Student: The target is cysteine-rich CPCC from Bacillales.

Target sequence: MQNLCLVCGYGQLYEPPVDERGISSDEICPCCGFHYGLDDDDIRDGMNVYEKWREDWISGGCLWFSEGRKPPEDWNPVRQLQGASGSLSENKK

Starting nanobody: QVQLQESGGGLVQAGGSLRLSCAASGSSVEDKTFTWYRQAPGKQREWVATMLEGDLAVYASSVEGRFTLSRDNAKNTVYLQMNSLKPEDTAVYYCNLLEGGVRYWGQGTQVTVSS

In silico complex, binder last:
């Protein structure tokens, strides 16, 4: 669990979603569909943007986004979200 | 035709409790995703909580530990139990049912929490 999605808590992103200088990758999270560098284009609302995407993904049923990358074995979106909530708090910087 | 009717709102003092109901017709609530939102005057609509398939529930941090979702399949009704209410919880509360990729909304019920 190296590269954690800031929206949904998916732990197998290819790159860190945002580097130490605040530069977003260009990766689309296969779980929630958030596109780093595109959907977070307003850096002043960065945390709000992640939170809004998360809420829409949750209310839409926590559906796995990607056709090409499959969910992990025994994938549980609620347990994944609990890790993201704590990680988002700790990784805000 | 999917229709939702919220009820159970009212005026309550801070620290009090209310249970909101959302009765569905035209579709079953069983194993459906349903969501409560709220909107206070002059503010944008705010996500409150969602119950997913399998009765898994996720709550906004502002209500976690105080609010509880449930569903009663026999009555085709979903509930939001609200405890330890605060003036900040004052809003019109809307339920939303996700059915076949379409979101259906109720008309809302007013909750007012006095200090």
């Amino acid at each position: 669990m190296q590269n954690l999605c800031l929206v949904c808590g998916y732990g197998q992103l290819y790159e860190p979603p945002v580097d130490e200088r605040g530069i977003s990758s260009d990766e689309i999270c296969p779980c929630c569909g958030f596109h780093y560098g595109l959907d977070d284009d307003d850096i002043r609302d960065g945390m709000n943007v992640y939170e809004k995407w998360r809420e829409d993904w949750i209310s839409g049923g926590c559906l796995w986004f990607s056709e090409g990358r499959k969910p992990p074995e025994d994938w549980n979106p609620v347990r994944q979200l609990q890790g993201a909530s704590g990680s988002l708090s700790e990784n805000k910087k | 035709q999917v229709q939702l009717q919220e009820s159970g709102g009212g005026l309550v003092q801070a620290g009090g409790s209310l249970r909101l109901s959302c009765a569905a017709s035209g579709s079953s609530v069983e194993d459906k995703t349903f969501t409560w939102y709220r909107q206070a005057p002059g503010k944008q609509r705010e996500w409150v909580a969602t119950m997913l398939e399998g009765d898994l529930a996720v709550y906004a941090s502002s209500v976690e530990g105080r609010f509880t979702l449930s569903r009663d399949n026999a009555k085709n009704t979903v509930y939001l139990q609200m405890n330890s209410l605060k003036p900040e919880d004052t809003a019109v509360y809307y339920c939303n049912l996700l059915e076949g990729g379409v979101r259906y909304w109720g008309q809302g019920t007013q909750v007012t929490v006095s200090s």

Tutor: Every structure here, and every gain, loss or lack of change, is computed rather than measured.

Student: Numbering each chain sequentially, what does L98R do in the nanobody's CDR3?

Tutor: L98 rests against target G60. With arginine, predicted binding is reduced relative to the starting design, which remains our reference. R98 keeps that contact and adds a hydrogen bond to the G60 backbone, so the contacts alone don't explain the loss. Confining a long, charged side chain may cost more than the bond returns.

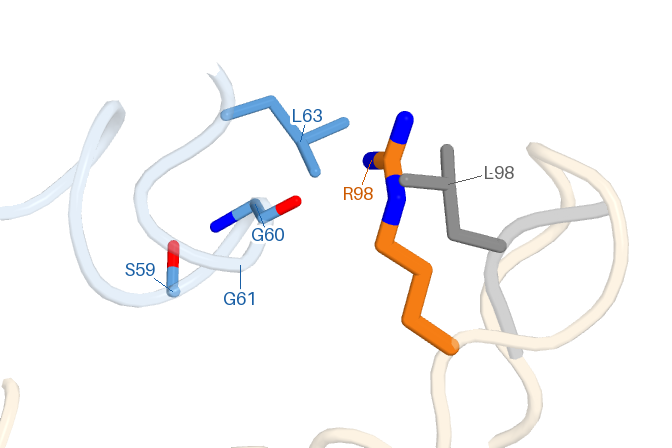
L98R beside target S59, G60 and G61, with the old side chain gray, the new one orange and target residues blue. These views use one predicted model apiece and draw its polar contacts as dashes; only those that persist from model to model count as bonds in the text.

Student: In CDR1, T35 lies against target S59. What about T35I?

Tutor: The predicted effect is strongly negative, and the nanobody can no longer be placed reliably on the target. Isoleucine is branched like threonine but larger and without a hydroxyl, which may suit the space beside a polar serine poorly.

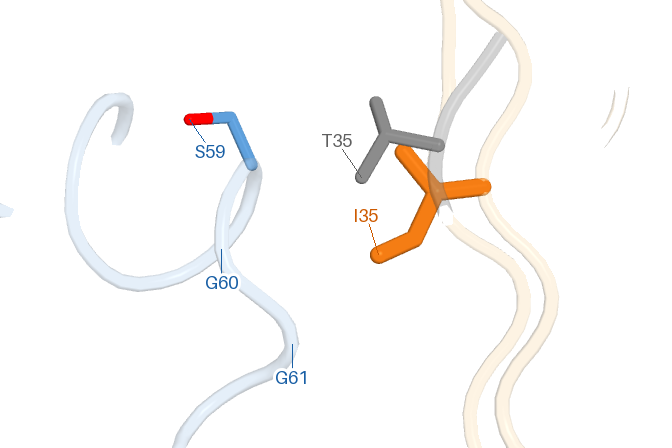
T35I with target S59, G60 and G61.

Student: How does T33N/T50M/L56Y fare?

Tutor: T33 in CDR1 contacts target G61, while T50 and L56 in CDR2 meet target I58 and V78, respectively. Predicted binding is greatly reduced. No dependable complex emerges, and this design alone cannot tell us which substitution is responsible.

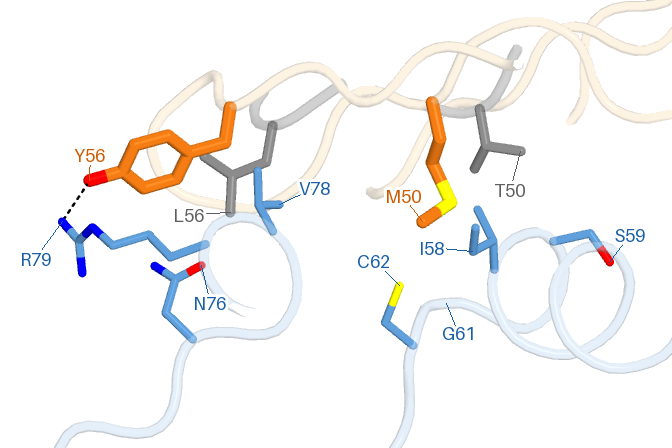
T50M and L56Y near target I58, N76 and V78.

Student: And L52S/L98G/R103Y?

Tutor: Binder L52 covers target G61 and C62, and L98 meets target G60. Binder R103 lies against target S59, hydrogen bonding to both its side chain and its backbone. The combination has a large negative predicted effect, leaving the binding geometry uncertain. Losing two leucines and the arginine's bonds could strip away too much support, though their shares can't be separated.

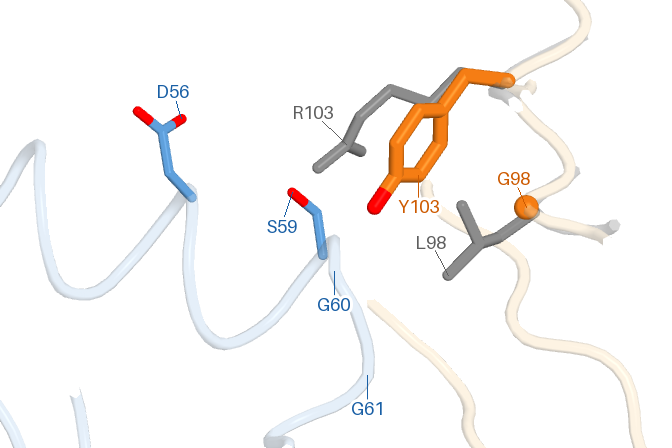
R103Y and L98G overlaid on the reference pose, near target D56, S59 and G60.

Student: What happens with T33N/A57T/R103H?

Tutor: Binder T33 touches target G61, A57 only grazes target V78, and R103 bonds to target S59. Predicted binding is reduced. N33 now only brushes target S59 through G61, H103 has little contact with S59 and G60, and T57 stays at the fringe of V78. A looser hold around S59 is a plausible cause, but no single substitution can be blamed.

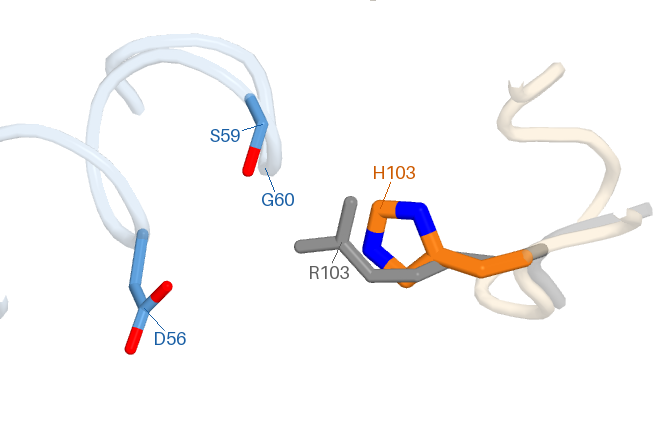
R103H with target D56, S59 and G60.

Student: The binder's V58 sits against the target's I58 and L81. What does V58I do?

Tutor: Predicted binding is essentially unchanged, so the reference keeps valine. The isoleucine still meets target I58, and touches V78 and L88 in place of L81. It seems to trade one set of hydrophobic contacts for a comparable one.

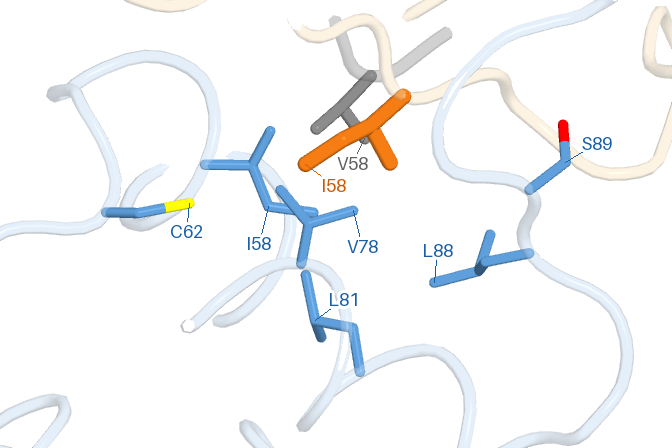
Binder V58I among target I58, V78, L81 and L88.

Student: Binder T50 also leans on target I58. What about T50L?

Tutor: Predicted binding is sharply reduced, with no trustworthy arrangement of the two proteins. Leucine looks like a natural partner for isoleucine, but there may be too little room for it, or the threonine hydroxyl may matter.

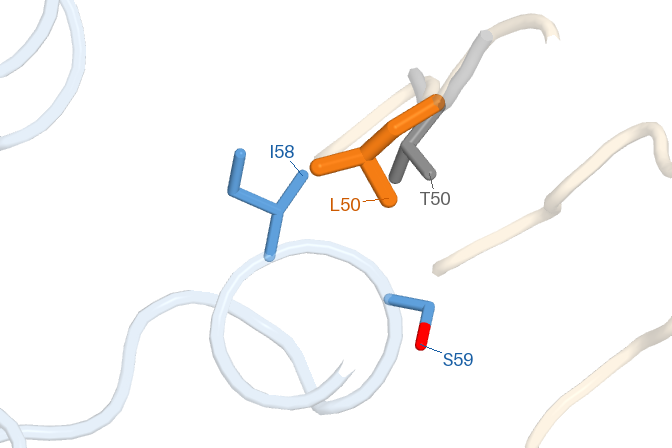
T50L overlaid on the reference pose, beside target I58 and S59.

Student: And L52H, where the leucine lies over target G61 and C62?

Tutor: The predicted effect is large and negative, and the new contacts can't be read with confidence. Glycine leaves its backbone accessible, and leucine probably covers that surface and the neighboring cysteine better than a rigid, polar ring does.

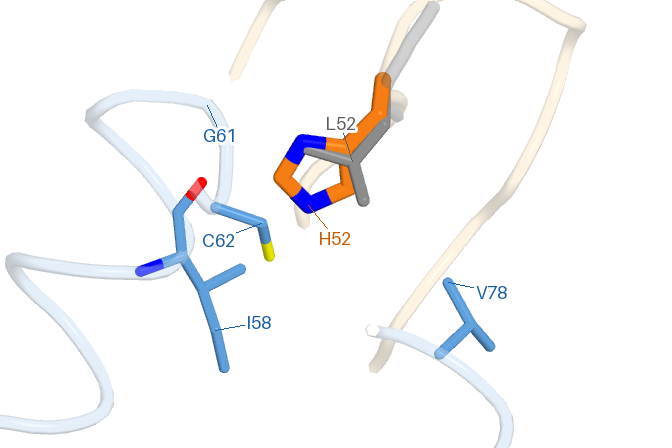
L52H overlaid on the reference pose, near target G61 and C62.

Student: What does T50M do by itself, at the contact with target I58?

Tutor: Predicted binding is greatly reduced, without a settled binding mode. This substitution alone could therefore account for the result of T33N/T50M/L56Y, although that doesn't clear the other two. Leucine and flexible methionine both fare badly, suggesting that binder position 50 needs something small or polar.

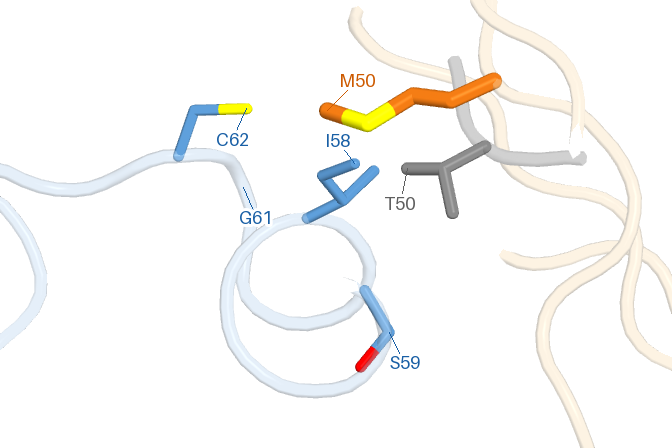
T50M with target I58, S59, G61 and C62.

Student: How about T33Q/L56K/L98Q?

Tutor: The original residues touch target G61, V78 and G60, in that order. The predicted effect is strongly negative, and the complex is too uncertain to inspect. Replacing two leucines with polar or charged residues while lengthening position 33 may spoil the close fit, but the causes are entangled.

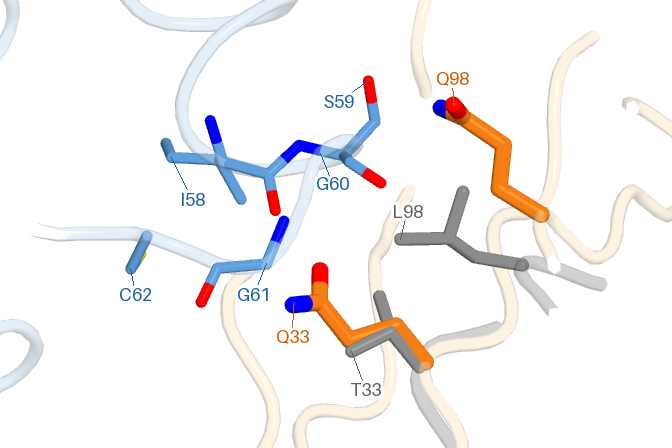
L98Q and T33Q overlaid on the reference pose, by target S59, G60 and G61.

Student: Binder L56 rests on target V78. What comes of L56Q?

Tutor: Predicted binding is improved, and this design becomes the reference. Q56 keeps the V78 contact and adds a hydrogen bond to target N76. Glutamine probably suits this mixed surface because its methylene groups can lie against valine while its amide pairs with asparagine.

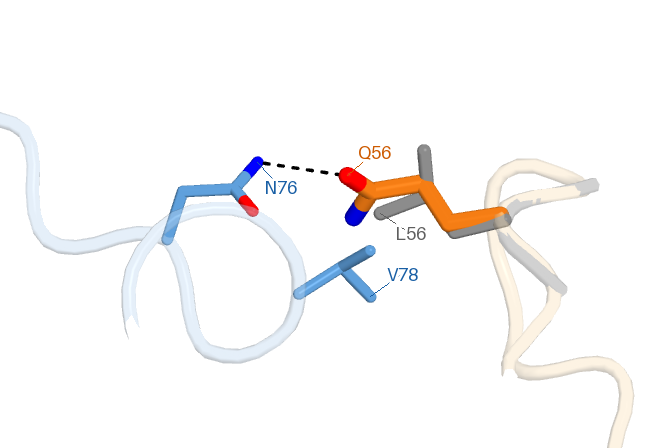
L56Q with target N76 and V78.

Student: With Q56 in place, what does L52M/V58K/L98G do?

Tutor: Binder L52 contacts target G61 and C62, and L98 contacts target G60. In this reference, binder V58 meets target I58, V78 and L81. Predicted binding is heavily reduced, and no reliable placement is found. Putting lysine's charge in a hydrophobic patch is one likely cost, though either other substitution could contribute.

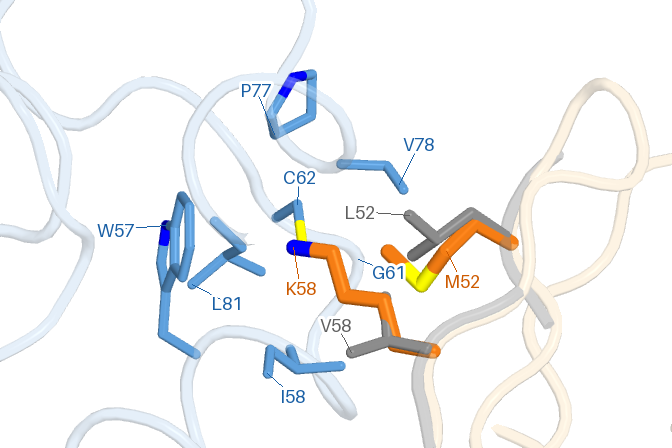
L52M and V58K overlaid on the reference pose, near target I58, C62, V78 and L81.

Student: And Q56T/V58F/L98Y?

Tutor: Binder Q56 engages target N76 and V78, V58 sits on that hydrophobic patch, and L98 meets target G60. The predicted effect is negative. F58 and Y98 keep their predecessors' partners, while T56 touches V78 without bonding to N76. The nanobody also shifts: its T33 gains contact with target S59, and its framework W47 loses target I58. The missing bond and the bulky rings could both play a part.

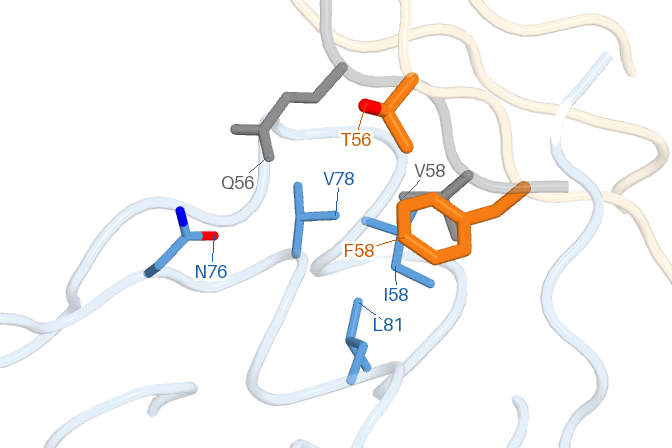
V58F and Q56T with target I58, N76, V78 and L81.

Student: E30 in CDR1 has no consistent contact with the target. What does E30S change?

Tutor: Predicted binding stays about the same, and the substitution isn't kept. Serine finds no regular partner either, which probably explains why removing the charge matters little.

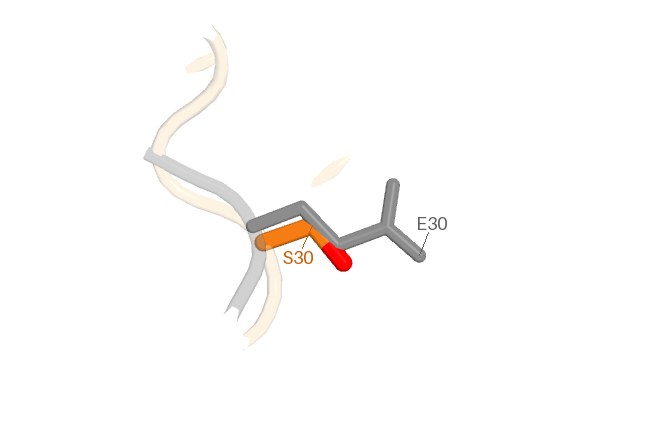
E30S, with no target residue close enough to draw.

Student: What if that same glutamate's charge is reversed, with E30R?

Tutor: The predicted effect is roughly neutral, so E30 stays. Even the long arginine forms no lasting target contact. Negative, neutral and positive side chains all appear acceptable here.

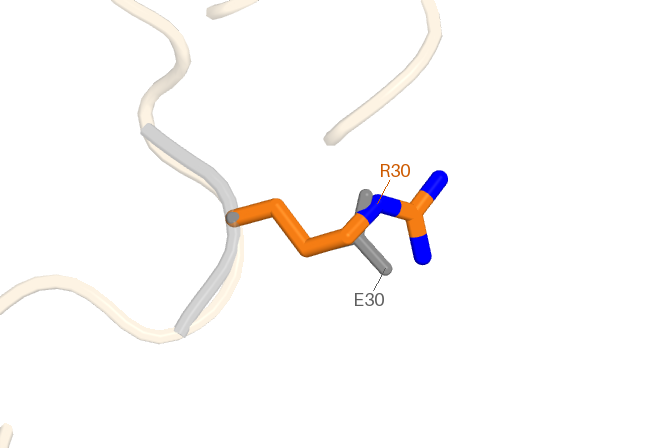
E30R, with no target residue within drawing range.

Student: How does T35D/L98T/R103S turn out?

Tutor: Binder T35 and R103 both lie against target S59, with R103 supplying hydrogen bonds, and L98 touches target G60. Predicted binding is greatly reduced, and the nanobody's position is unresolved. A partly buried aspartate and two shortened CDR3 side chains could each weaken the hold on this stretch.

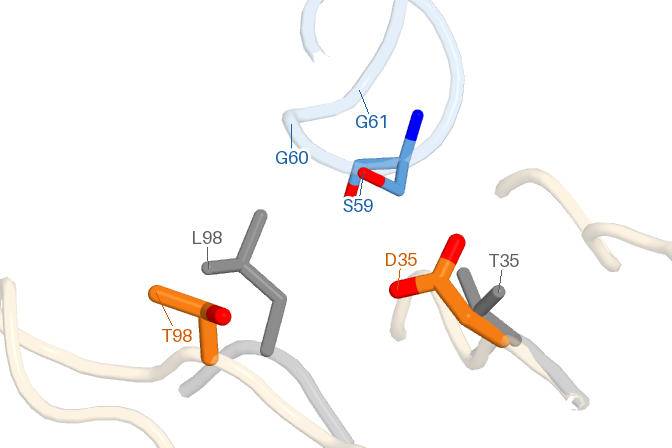
T35D and L98T overlaid on the reference pose, beside target S59, G60 and G61.

Student: What about L98N alone, at the contact with target G60?

Tutor: It leaves predicted binding about unchanged, and the reference retains leucine. N98 still touches G60 and hydrogen bonds to the target's S59 backbone, while binder V58 loses contact with target V78. The gains and losses may cancel. Compared with arginine earlier, a compact, neutral side chain seems easier to accommodate.

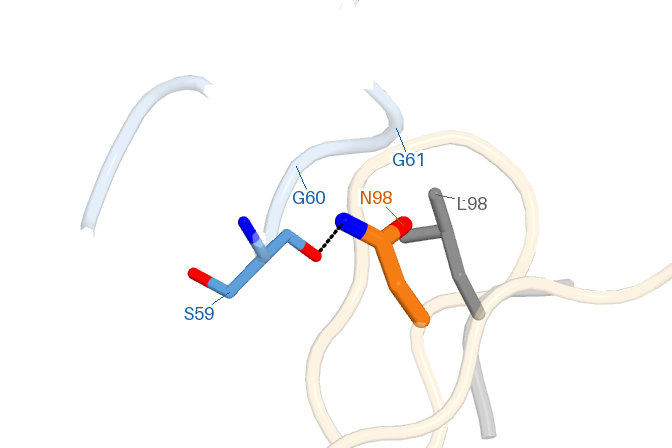
L98N with target S59, G60 and G61.

Student: Binder Q56 bonds to target N76 and lies against V78. What does Q56W do?

Tutor: Predicted binding is reduced. Tryptophan contacts target V78 and E90, but the N76 bond disappears, the nanobody moves, and its V58 loses touch with V78. As in the design containing Q56T, the loss fits the idea that reaching N76 matters, and extra bulk apparently doesn't replace it.

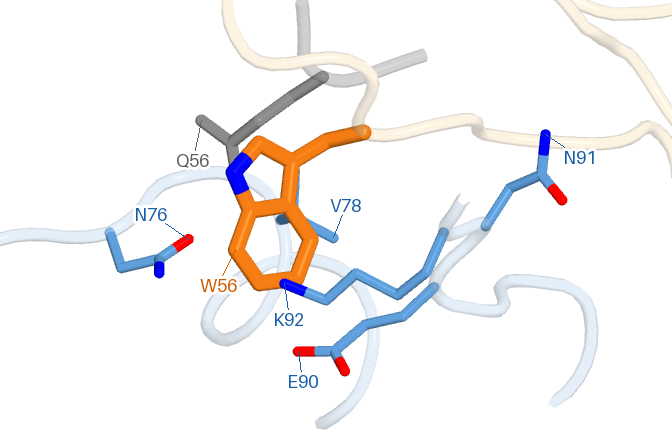
Q56W near target N76, V78 and E90.

Student: And D31G/G54D/R103H?

Tutor: Binder D31 and G54 have no persistent target contacts, while R103 lies against target S59 and hydrogen bonds to it. The predicted effect is positive, and all three substitutions enter the reference. G31 and D54 find no stable partners, and H103 rests against S59 without the hydrogen bonds, so the contacts don't explain the gain. Loop shape or charge distribution might be involved. R103H also appears in an earlier design with reduced predicted binding, and none of the three can be credited alone.

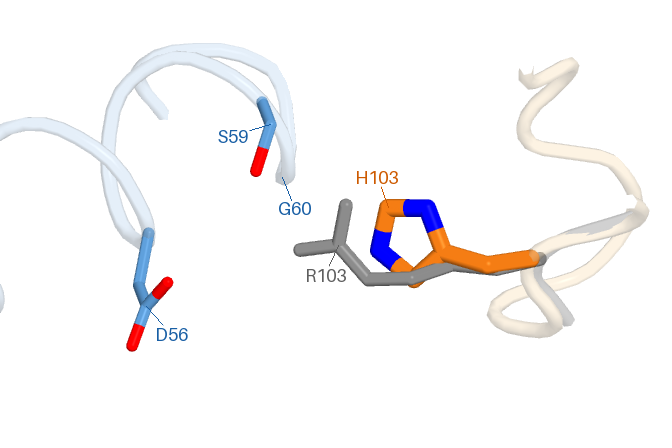
R103H beside target D56, S59 and G60.

Student: Which design is best overall?

Tutor: The one carrying D31G/G54D/L56Q/R103H. Its predicted binding is greatly improved over the start, and its interface is modelled with confidence.

Its sequence is: QVQLQESGGGLVQAGGSLRLSCAASGSSVEGKTFTWYRQAPGKQREWVATMLEDDQAVYASSVEGRFTLSRDNAKNTVYLQMNSLKPEDTAVYYCNLLEGGVHYWGQGTQVTVSS

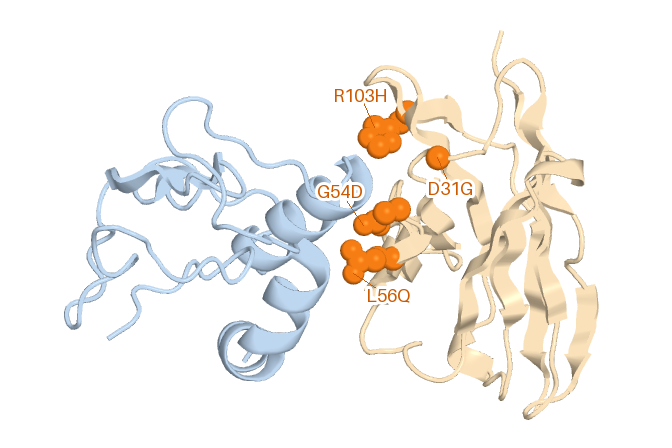
The whole final complex, with the target pale blue, the binder pale orange and side chains that differ from the start as orange spheres.

Student: So what does this target want from a binder?

Tutor: The predictions favor a close fit around target I58 through C62, where a helix ends and a loop begins. Binder T33, T35 and T50 supply small side chains there, and L52 covers target G61 and C62. In the framework, Y37 hydrogen bonds to target S59 and W47 lies against target E55 and I58, though neither is varied.

At the neighboring patch, they favor valine or isoleucine at binder position 58, and glutamine at 56, which reaches both target V78 and N76. Binder position 98 accepts leucine or asparagine against target G60. Histidine at 103 meets target S59 and is favored together with binder G31 and D54, while position 30 appears tolerant.

The predictions argue against larger hydrophobic residues at binder positions 35 and 50, histidine at 52, tryptophan at 56 and arginine at 98. An added hydrogen bond is no guarantee of improved predicted binding: it seems to help when the side chain also suits the space and preserves the contacts around it.